# Minibinder mutations against a macro domain-containing protein

Target, a macro domain-containing protein: MSCQIIKDKKILDTECQVIVNPVNCEGIIETQLHQDLNKIYPELEEIYKQKCEEGFITMGSIHLYKNILFFPIKETQREPTKLENLEKALKCFMRTYEALEIKSIAFPNLTHKISKELIALIPSLMLTSLNPCKALTFIYLE

Starting minibinder: MSEKEIQEERYKLAKMALEGKMSKEEIKDLIEDLQSAFIIELVNVSNFKSKPNIISLKIFQKLIKKLIKKLQ

Structure prediction before any mutation:
């Protein structure tokens, strides 16, 4: 277990191999992180839309493109993230990260646009799910 | 269990699910297994040394889509 919280550094400045990009399954860009990643990888928006259409990015299935892990947590842009959606993505990550050769990974703050009732539960879910992870895991609050 | 035996079991379970012979919870578990297997197979194909065929990837996706519809 080695999940660490990072409070004073931006996720885009991470030294981790992989950056988690939380997404919906519709292929609609809705977060500042995604917009910033698209500036770094200009093809990212097209890849994201294509992988949604092809069924690579669906609830319960993650997709690695270069160092960006598409992490679906919402079916549509308009619905709030449910705790069970986050659980599905984390379970898929835990089953596949070794095959994906992920040695270190940076998670953004997943409490953004989550219902207020669930905000307190997300850190516990993250720590519990990632506890057996052998990869270095970092959660960025900024 | 060998990888071949695991794949045969997956196809058998998928057939049972589509025939209405599995509970919704069993179908959910099968979908999770197939989604993980698909990701692993995609890595094997993407590493350009892999021999698993692209047909296998399409079959996984088709089965996953059918099973998801079955839950609805």
């Amino acid at each position: 277990m080695s999940c660490q919280i990072i409070k004073d550094k931006k996720i885009l400045d991470t030294e981790c191999q992989v950056i988690v990009n939380p997404v919906n399954c519709e292929g609609i860009i809705e977060t500042q992180l995604h917009q910033d990643l698209n500036k770094i990888y200009p093809e990212l928006e097209e890849i994201y839309k294509q992988k949604c259409e092809e069924g690579f990015i669906t609830m319960g299935s993650i997709h690695l493109y270069k160092n960006i892990l598409f992490f679906p947590i919402k079916e549509t842009q308009r619905e709030p993230t449910k705790l069970e959606n986050l659980e599905k993505a984390l379970k898929c990550f835990m089953r596949t990260y070794e095959a994906l050769e992920i040695k270190s990974i940076a998670f953004p703050n997943l409490t953004h646009k989550i219902s207020k009732e669930l905000i307190a539960l997300i850190p516990s879910l993250m720590l519990t799910s990632l506890n057996p992870c052998k990869a270095l895991t970092f959660i960025y609050l900024e | 269990m060998s990888e071949k035996e695991i794949q045969e079991e997956r196809y058998k379970l998928a057939k049972m699910a589509l025939e209405g012979k599995m509970s919704k919870e069993e179908i959910k578990d099968l979908i999770e297994d197939l989604q993980s297997a698909f990701i692993i197979e995609l890595v094997n194909v993407s590493n350009f040394k892999s021999k698993p065929n692209i047909i296998s990837l399409k079959i996984f996706q088709k089965l996953i889509k059918k099973l998801i519809k079955k839950l609805q």

All structures and outcomes here are computed predictions, not measurements.

## E32Y/D33E/F38L/K65H

The starting design is the first incumbent, or best design so far. Its Glu32 forms salt bridges with target Lys91 and Arg95, Asp33 grazes that arginine, and Phe38 rests on target Phe56. Binder Lys65 has no steady partner.

The mutant is expected to hurt binding, and it cannot be placed reliably on the target. Tyrosine's lack of a negative charge may contribute.

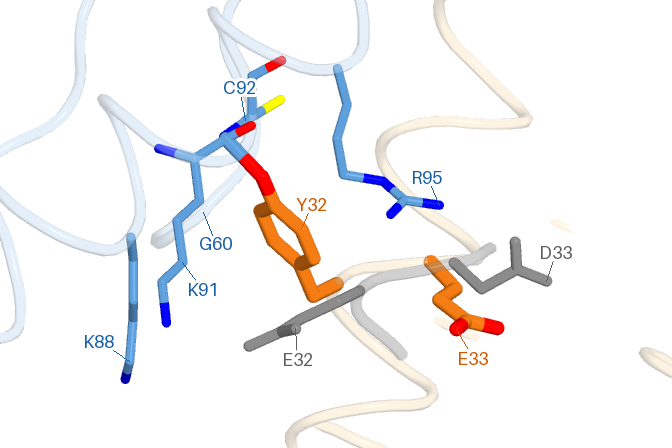
E32Y/D33E near target Lys91 and Arg95, with old side chains gray, new ones orange and target residues blue. In every panel, a dashed line is a polar contact in that particular model; some don't hold up in repeat predictions, and the text doesn't count them.

## E32Q/F38E/I40F/Q61W

Binder Glu32 and Phe38 change again, joined by Ile40, which touches target Ala99, and Gln61, which hydrogen-bonds to the backbone of target Glu54.

This combination is also expected to hurt, leaving the binding mode uncertain. Neutralizing a salt-bridging acid and placing charge against an aromatic ring are both plausible costs.

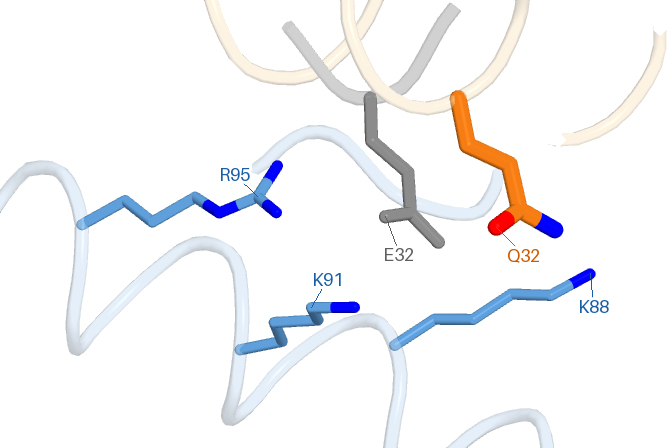
E32Q overlaid on the incumbent's pose, near target Lys88, Lys91 and Arg95.

## I39L/I40A

In the binder's second helix, Ile39 sits against target Ile62, Thr96 and Leu100, while Ile40 covers target Ala99.

The pair is expected to hurt. No dependable pose emerges, but reshaping one side chain and shortening its neighbor may spoil the nonpolar fit.

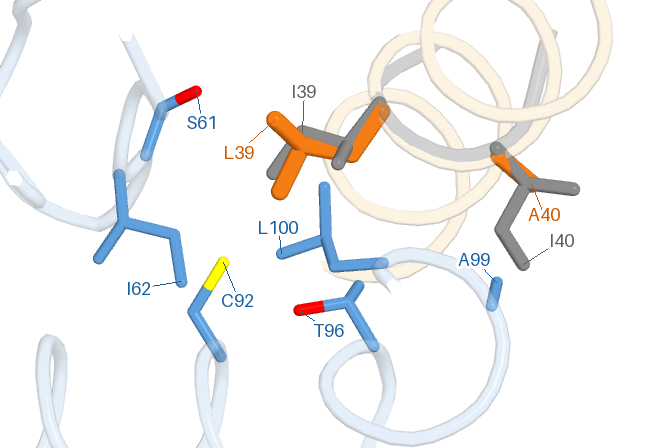
I39L/I40A overlaid on the incumbent's pose, beside target Ile62, Thr96, Ala99 and Leu100.

## S36D/S46E

Two binder serines become acidic. Ser36 lies against target Arg95, and Ser46 has no steady contact.

Predicted binding is about unchanged, so the starting design stays. With the pose unresolved, there is no telling whether either acid finds a partner.

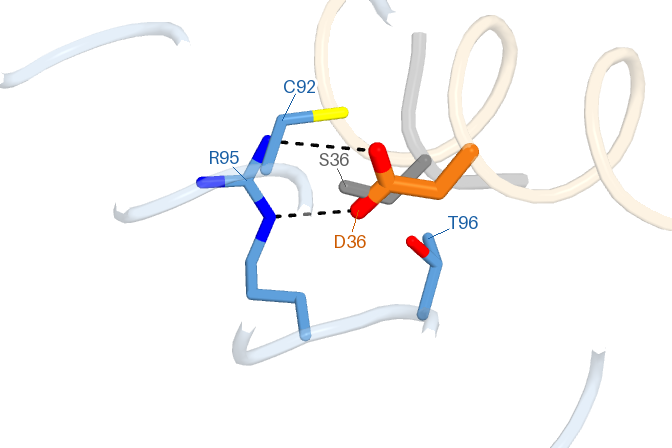
S36D beside target Cys92, Arg95 and Thr96.

## E32D/D33V/Q35F/F38L

Binder Gln35 hydrogen-bonds to the backbone of target Met59 and touches Gly60. It changes along with binder Glu32 and Asp33, near target Arg95, and Phe38, on target Phe56.

The set is expected to hurt and yields no trustworthy pose. Phenylalanine cannot supply glutamine's hydrogen bond, one possible cause among several.

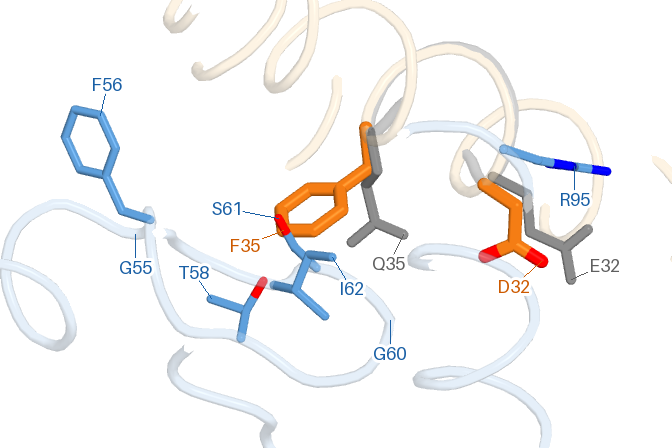
Q35F/E32D overlaid on the incumbent's pose, near target Thr58, Gly60, Ser61 and Arg95.

## F38V/S46E

The binder's Phe38, which meets target Phe56, shrinks to valine, and the unengaged Ser46 becomes glutamate.

This is expected to help greatly, and the mutant becomes the incumbent. Val38 keeps the Phe56 contact, while Glu46 forms a salt bridge with target Lys51. Binder Ser36 gains a hydrogen bond to target Arg95, though Gln35 loses its bond to target Met59. Since S46E brought no gain alongside S36D, the compact valine may be what lets the helix settle.

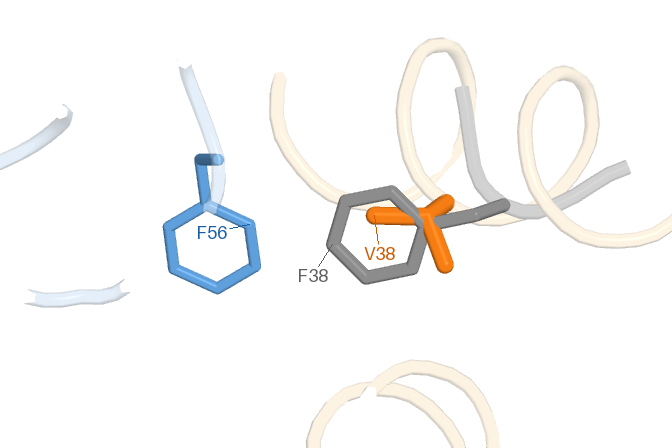
F38V against target Phe56.

## S36D/N47K/N53D/Q61G

Binder Ser36 now hydrogen-bonds to target Arg95. In the third helix, Gln61 bonds to the backbone of target Glu54 and touches Phe56. Binder Asn47 and Asn53 have no steady partners.

A large gain is expected, making this the new incumbent. The pose shifts: Asp36 forms a salt bridge with target Arg95 and touches Thr96, Lys47 pairs with target Glu101, and Asp53 stays free. Gly61 only skims target Glu54, Gly55 and Phe56. Binder Gln35 bonds to target Thr58 and the Met59 backbone, while Glu46 loses target Lys51. Charge pairing and a closer approach at glycine may both contribute.

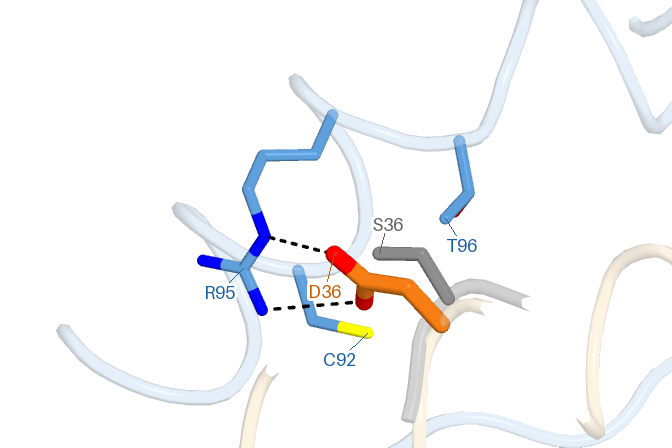
S36D with target Cys92, Arg95 and Thr96.

## Q7R/K24R/I39A/F48N

Of these binder residues, only Ile39 steadily touches the target, at Ser61, Ile62, Thr96 and Leu100.

The mutant is expected to help and takes over as incumbent. Ala39 just brushes target Ile62 and Leu100, and the other new residues make no steady contact. Binder Ile40 reaches target Thr96, Leu42 reaches target His63, and Glu46 regains target Lys51, although Lys47 loses its salt bridge. Alanine may let its neighbors seat better, but its effect is not isolated.

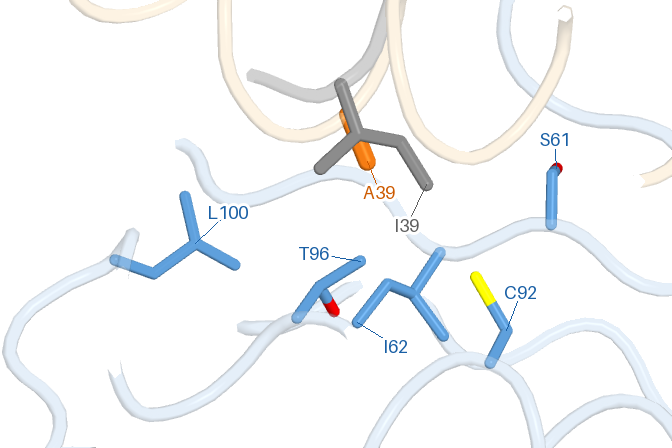
I39A facing target Ser61, Ile62, Thr96 and Leu100.

## E32Y/I40R/L57I/K65M

Binder Glu32 pairs with target Arg95, Ile40 covers target Thr96 and Ala99, and Leu57 touches target Phe56. Binder Lys65 bonds to the backbone of target Glu53 and lies against Gly55.

These mutations are expected to hurt badly, and no clear pose survives. Removing an acid and adding arginine near target Arg95 probably upsets the charge match, and methionine cannot replace lysine's hydrogen bond.

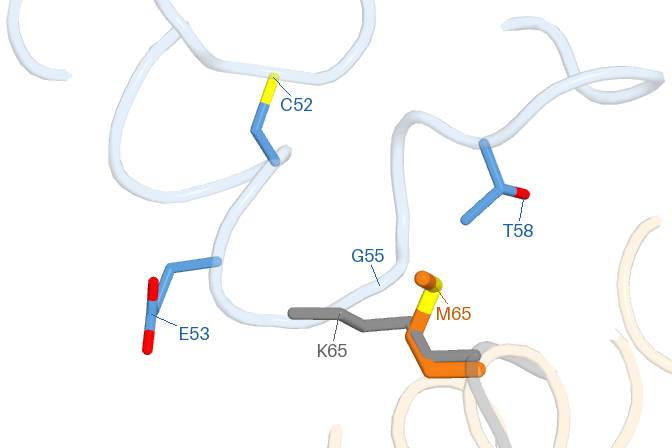
K65M overlaid on the incumbent's pose, near target Glu53, Gly55 and Thr58.

## L42D/L57A

Both binder leucines touch target Phe56, and Leu42 also meets target His63.

Replacing them is expected to hurt. Asp42 and Ala57 retain those contacts, and Asp42 pairs with target Lys51. However, binder Glu46 loses that lysine, and Lys58 loses target Glu54 and Phe56. The new salt bridge seems merely to replace an old one while nonpolar cover on Phe56 thins.

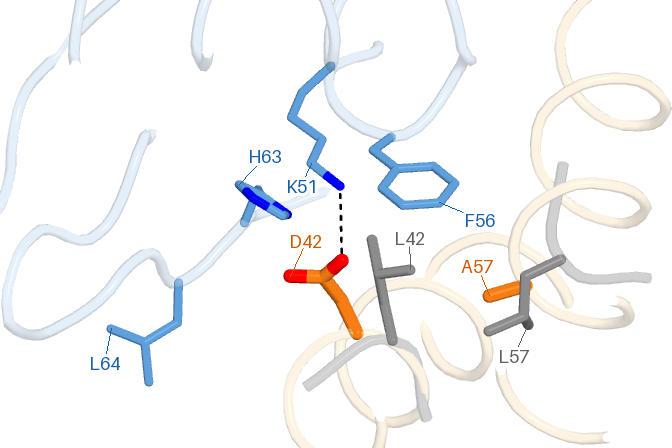
L42D/L57A around target Lys51, Phe56 and His63.

## Q35I/L42R/I64F/I68V

Binder Gln35 bonds to target Thr58 and Met59, and Leu42 touches target Phe56 and His63. In the third helix, Ile64 and Ile68 both rest on target Thr58.

The changes are expected to hurt severely, with no reliable placement. Lost hydrogen bonds, altered packing around Thr58 and an arginine near target Lys51 are all candidates.

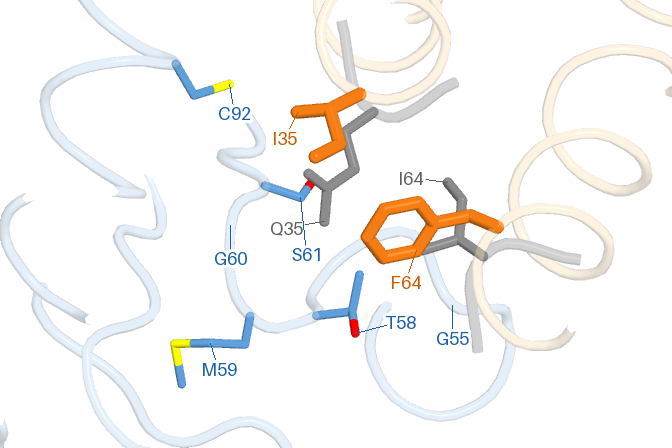
Q35I/I64F near target Thr58, Met59, Gly60 and Ser61.

## V38I/A39R/L42M/E46D

Binder Val38 and Leu42 flank target Phe56, Ala39 lightly meets target Ile62 and Leu100, and Glu46 pairs with target Lys51.

A large loss is expected. The pose shifts, with Ile38 and Met42 still on Phe56 and Asp46 bonding to target His63 and the Leu64 backbone instead. Arg39 bonds to target Thr96 but crowds the like-charged Arg95, which loses its salt bridge to binder Glu32. Bulk and repulsion probably outweigh the new bonds.

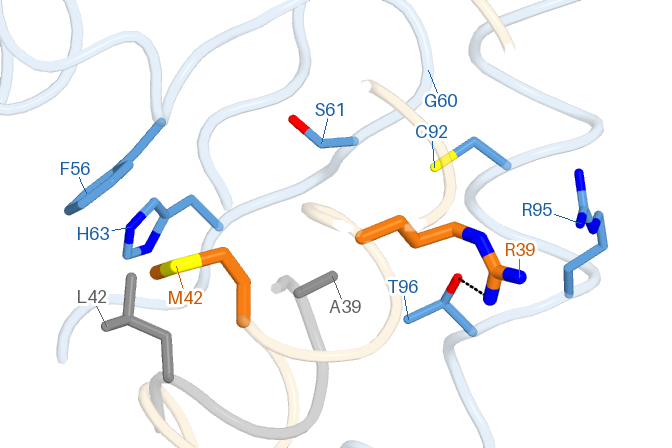
A39R/L42M among target Phe56, His63, Arg95 and Thr96.

## Q35R/D36E/L42Y/I68V

Binder Gln35 and Ile68 both engage target Thr58, Asp36 pairs with target Arg95, and Leu42 meets target Phe56 and His63.

This mutant is expected to hurt substantially, and its position on the target is unclear. Three side chains grow, which a close-fitting helix may not accommodate.

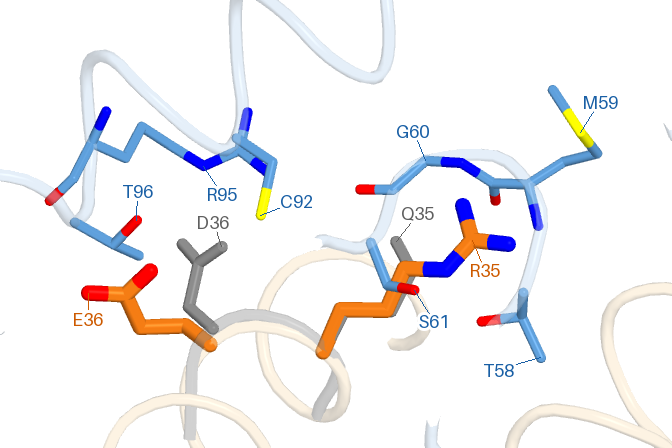
Q35R/D36E overlaid on the incumbent's pose, near target Thr58, Met59 and Arg95.

## E32L/I40L/L42R/K62E

Binder Glu32 pairs with target Arg95, Ile40 covers target Thr96 and Ala99, Leu42 touches target Phe56 and His63, and Lys62 bonds to the backbone of target Glu53.

Together they are expected to hurt heavily. Without a credible pose, charge is only a suspect: Arg95 loses a partner, and a new glutamate sits near target Glu53 and Glu54.

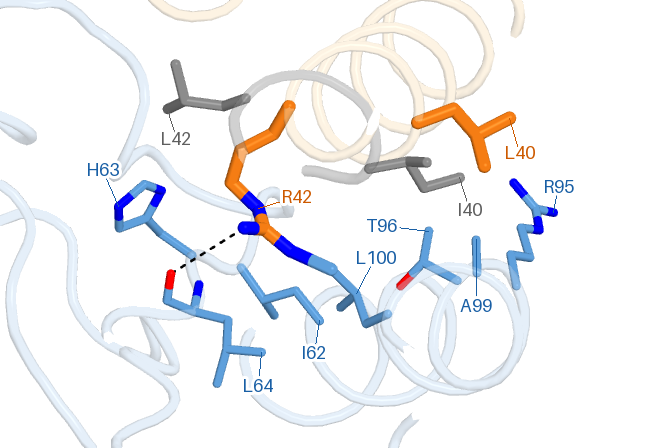
L42R/I40L near target His63, Thr96 and Ala99.

## R24K/D36S/V38F/E46S

Four binder positions revert to their starting residues. Arg24 has no steady contact, Asp36 and Glu46 pair with target Arg95 and Lys51 respectively, and Val38 touches target Phe56.

The reversal is expected to hurt greatly and leaves no settled pose. This supports the acids and the valine as a group, without ranking them.

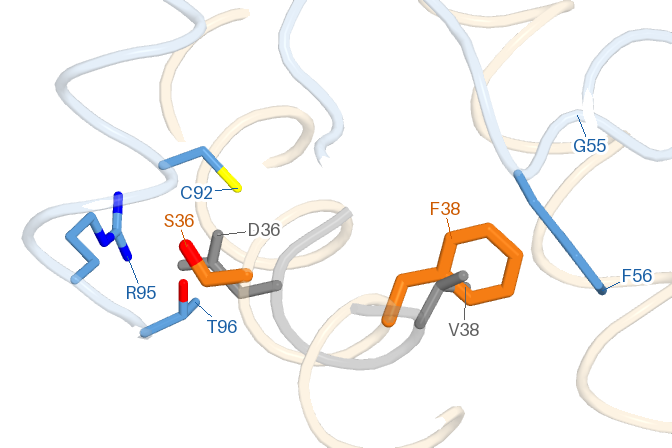
D36S/V38F near target Phe56, Arg95 and Thr96.

## V38T/I40R/L57Y/I68V

All four binder residues are hydrophobic. Val38 and Leu57 meet target Phe56, Ile40 covers target Thr96 and Ala99, and Ile68 touches target Thr58.

A steep decline is expected. Thr38 and Tyr57 still reach Phe56, and Arg40 adds a bond to the backbone of target Arg95, but Val68 loses contact. Binder Leu42 leaves Phe56, and Glu46 and Lys58 lose their salt bridges, though Lys47 gains one. More polar side chains may suit these greasy surfaces poorly.

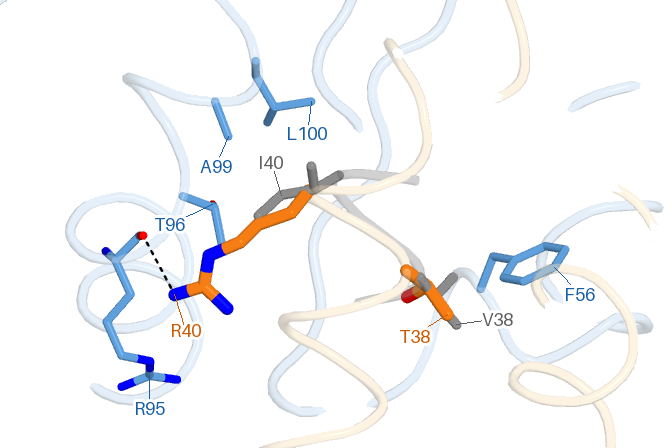
I40R/V38T beside target Phe56, Arg95, Thr96 and Ala99.

## Q35E/K58Q/G61Q/K65Q

Binder Gln35 bonds to target Thr58 and Met59. Along the third helix, Lys58 pairs with target Glu54, Gly61 skims the target's Gly55 loop, and Lys65 bonds to the backbone of target Glu53.

The mutant is expected to hurt markedly and cannot be positioned with confidence. It removes positive charge beside an acidic patch, and glutamate cannot donate a hydrogen bond as Gln35 can; either could matter.

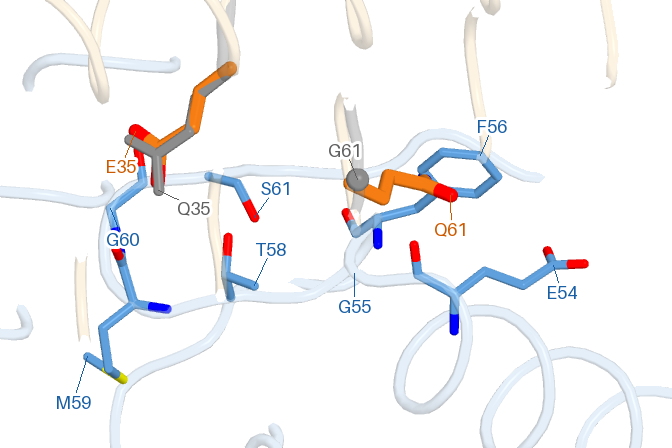
Q35E/G61Q overlaid on the incumbent's pose, near target Glu54, Phe56, Thr58 and Met59.

## Q35L/L42Y/G61M/I64R

Binder Gln35 and Ile64 engage target Thr58, with Gln35 also bonding to target Met59. Binder Leu42 and, more lightly, Gly61 meet target Phe56.

These mutations are expected to hurt considerably. Leu35 keeps only packing against target Gly60 and Ser61, while Arg64 takes over the bonds to Thr58 and Met59. Tyr42 bonds to target Lys51, and Met61 presses on target Gly55 and Phe56. Binder Glu46 and Lys65 lose their polar contacts, suggesting that the added bulk displaces useful interactions.

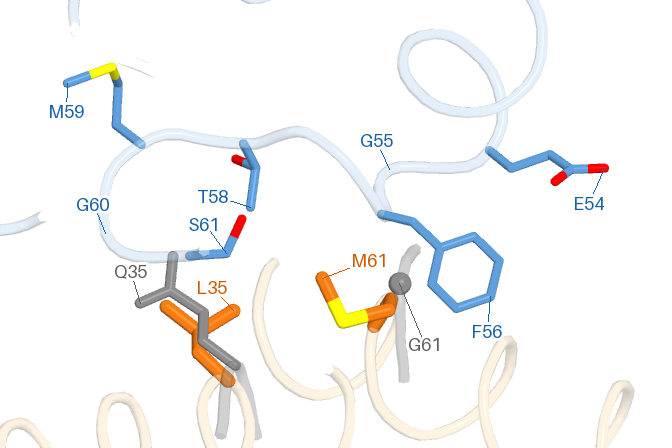
Q35L/G61M along target Gly55, Phe56, Gly60 and Ser61.

## D36Q/A39M

Binder Asp36 pairs with target Arg95 and touches Thr96, while Ala39 grazes target Ile62 and Leu100.

The pair is expected to hurt, so the incumbent stands. Gln36 scarcely reaches Arg95. Met39 contacts target Ser61, Ile62, Cys92 and Thr96, but binder Glu32, Gln35 and Ile40 each lose some packing. Filling this space apparently does not repay the lost salt bridge, and may itself push the helix away.

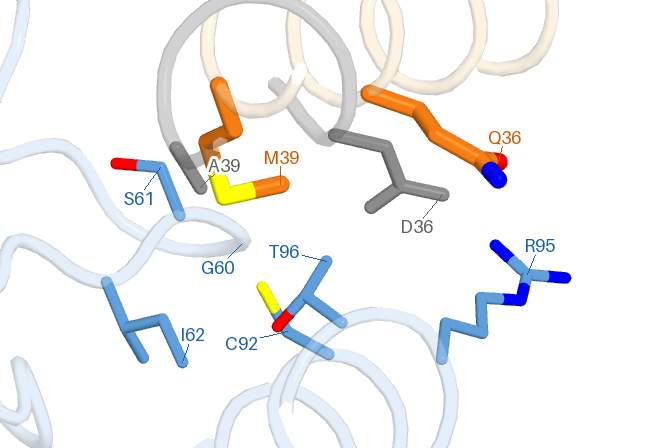
A39M/D36Q facing target Ile62, Cys92, Arg95 and Thr96.

## The final design

The best design combines F38V/S46E, S36D/N47K/N53D/Q61G and Q7R/K24R/I39A/F48N. Its modelled interface is confident, and it is predicted to bind far better than the start.

Final sequence: MSEKEIREERYKLAKMALEGKMSREEIKDLIEDLQDAVAIELVNVEKNKSKPDIISLKIFGKLIKKLIKKLQ

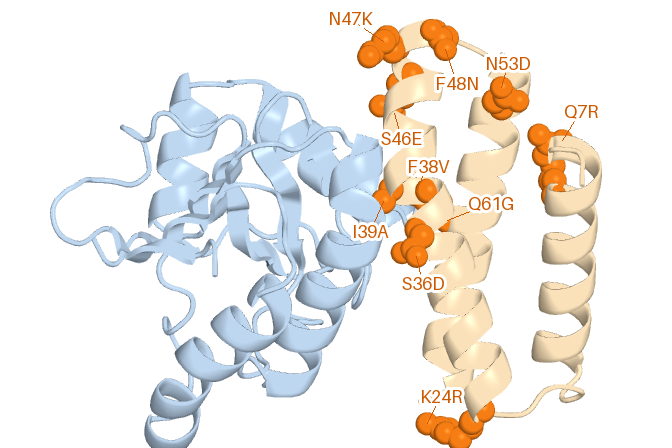
The final complex, with the target pale blue, the binder pale orange and side chains that differ from the start as orange spheres.

## What this target wants

Every mutant carries several mutations, so preferences at single positions remain inferences.

The predictions favor moderate-sized aliphatic side chains on the target's exposed packing surfaces: binder Val38, Leu42 and Leu57 around target Phe56, Ile40 over target Thr96 and Ala99, and Ile64 and Ile68 against target Thr58. Binder positions 39 and 61 appear to want very small residues, alanine and glycine.

Around these, the predictions favor complementary polar groups. Binder Glu32 and Asp36 pair with target Arg95, and Glu46 with target Lys51. Binder Lys58 pairs with target Glu54, while Lys62 and Lys65 bond to the backbone of target Glu53. Binder Gln35 supplies hydrogen bonds to target Thr58 and the Met59 backbone.

They disfavor positive charge near target Arg95, removal of the paired acids or lysines, polar replacements around target Phe56, and extra bulk at binder positions 38, 39 and 61. A new contact is expected to offer little when it displaces an existing one.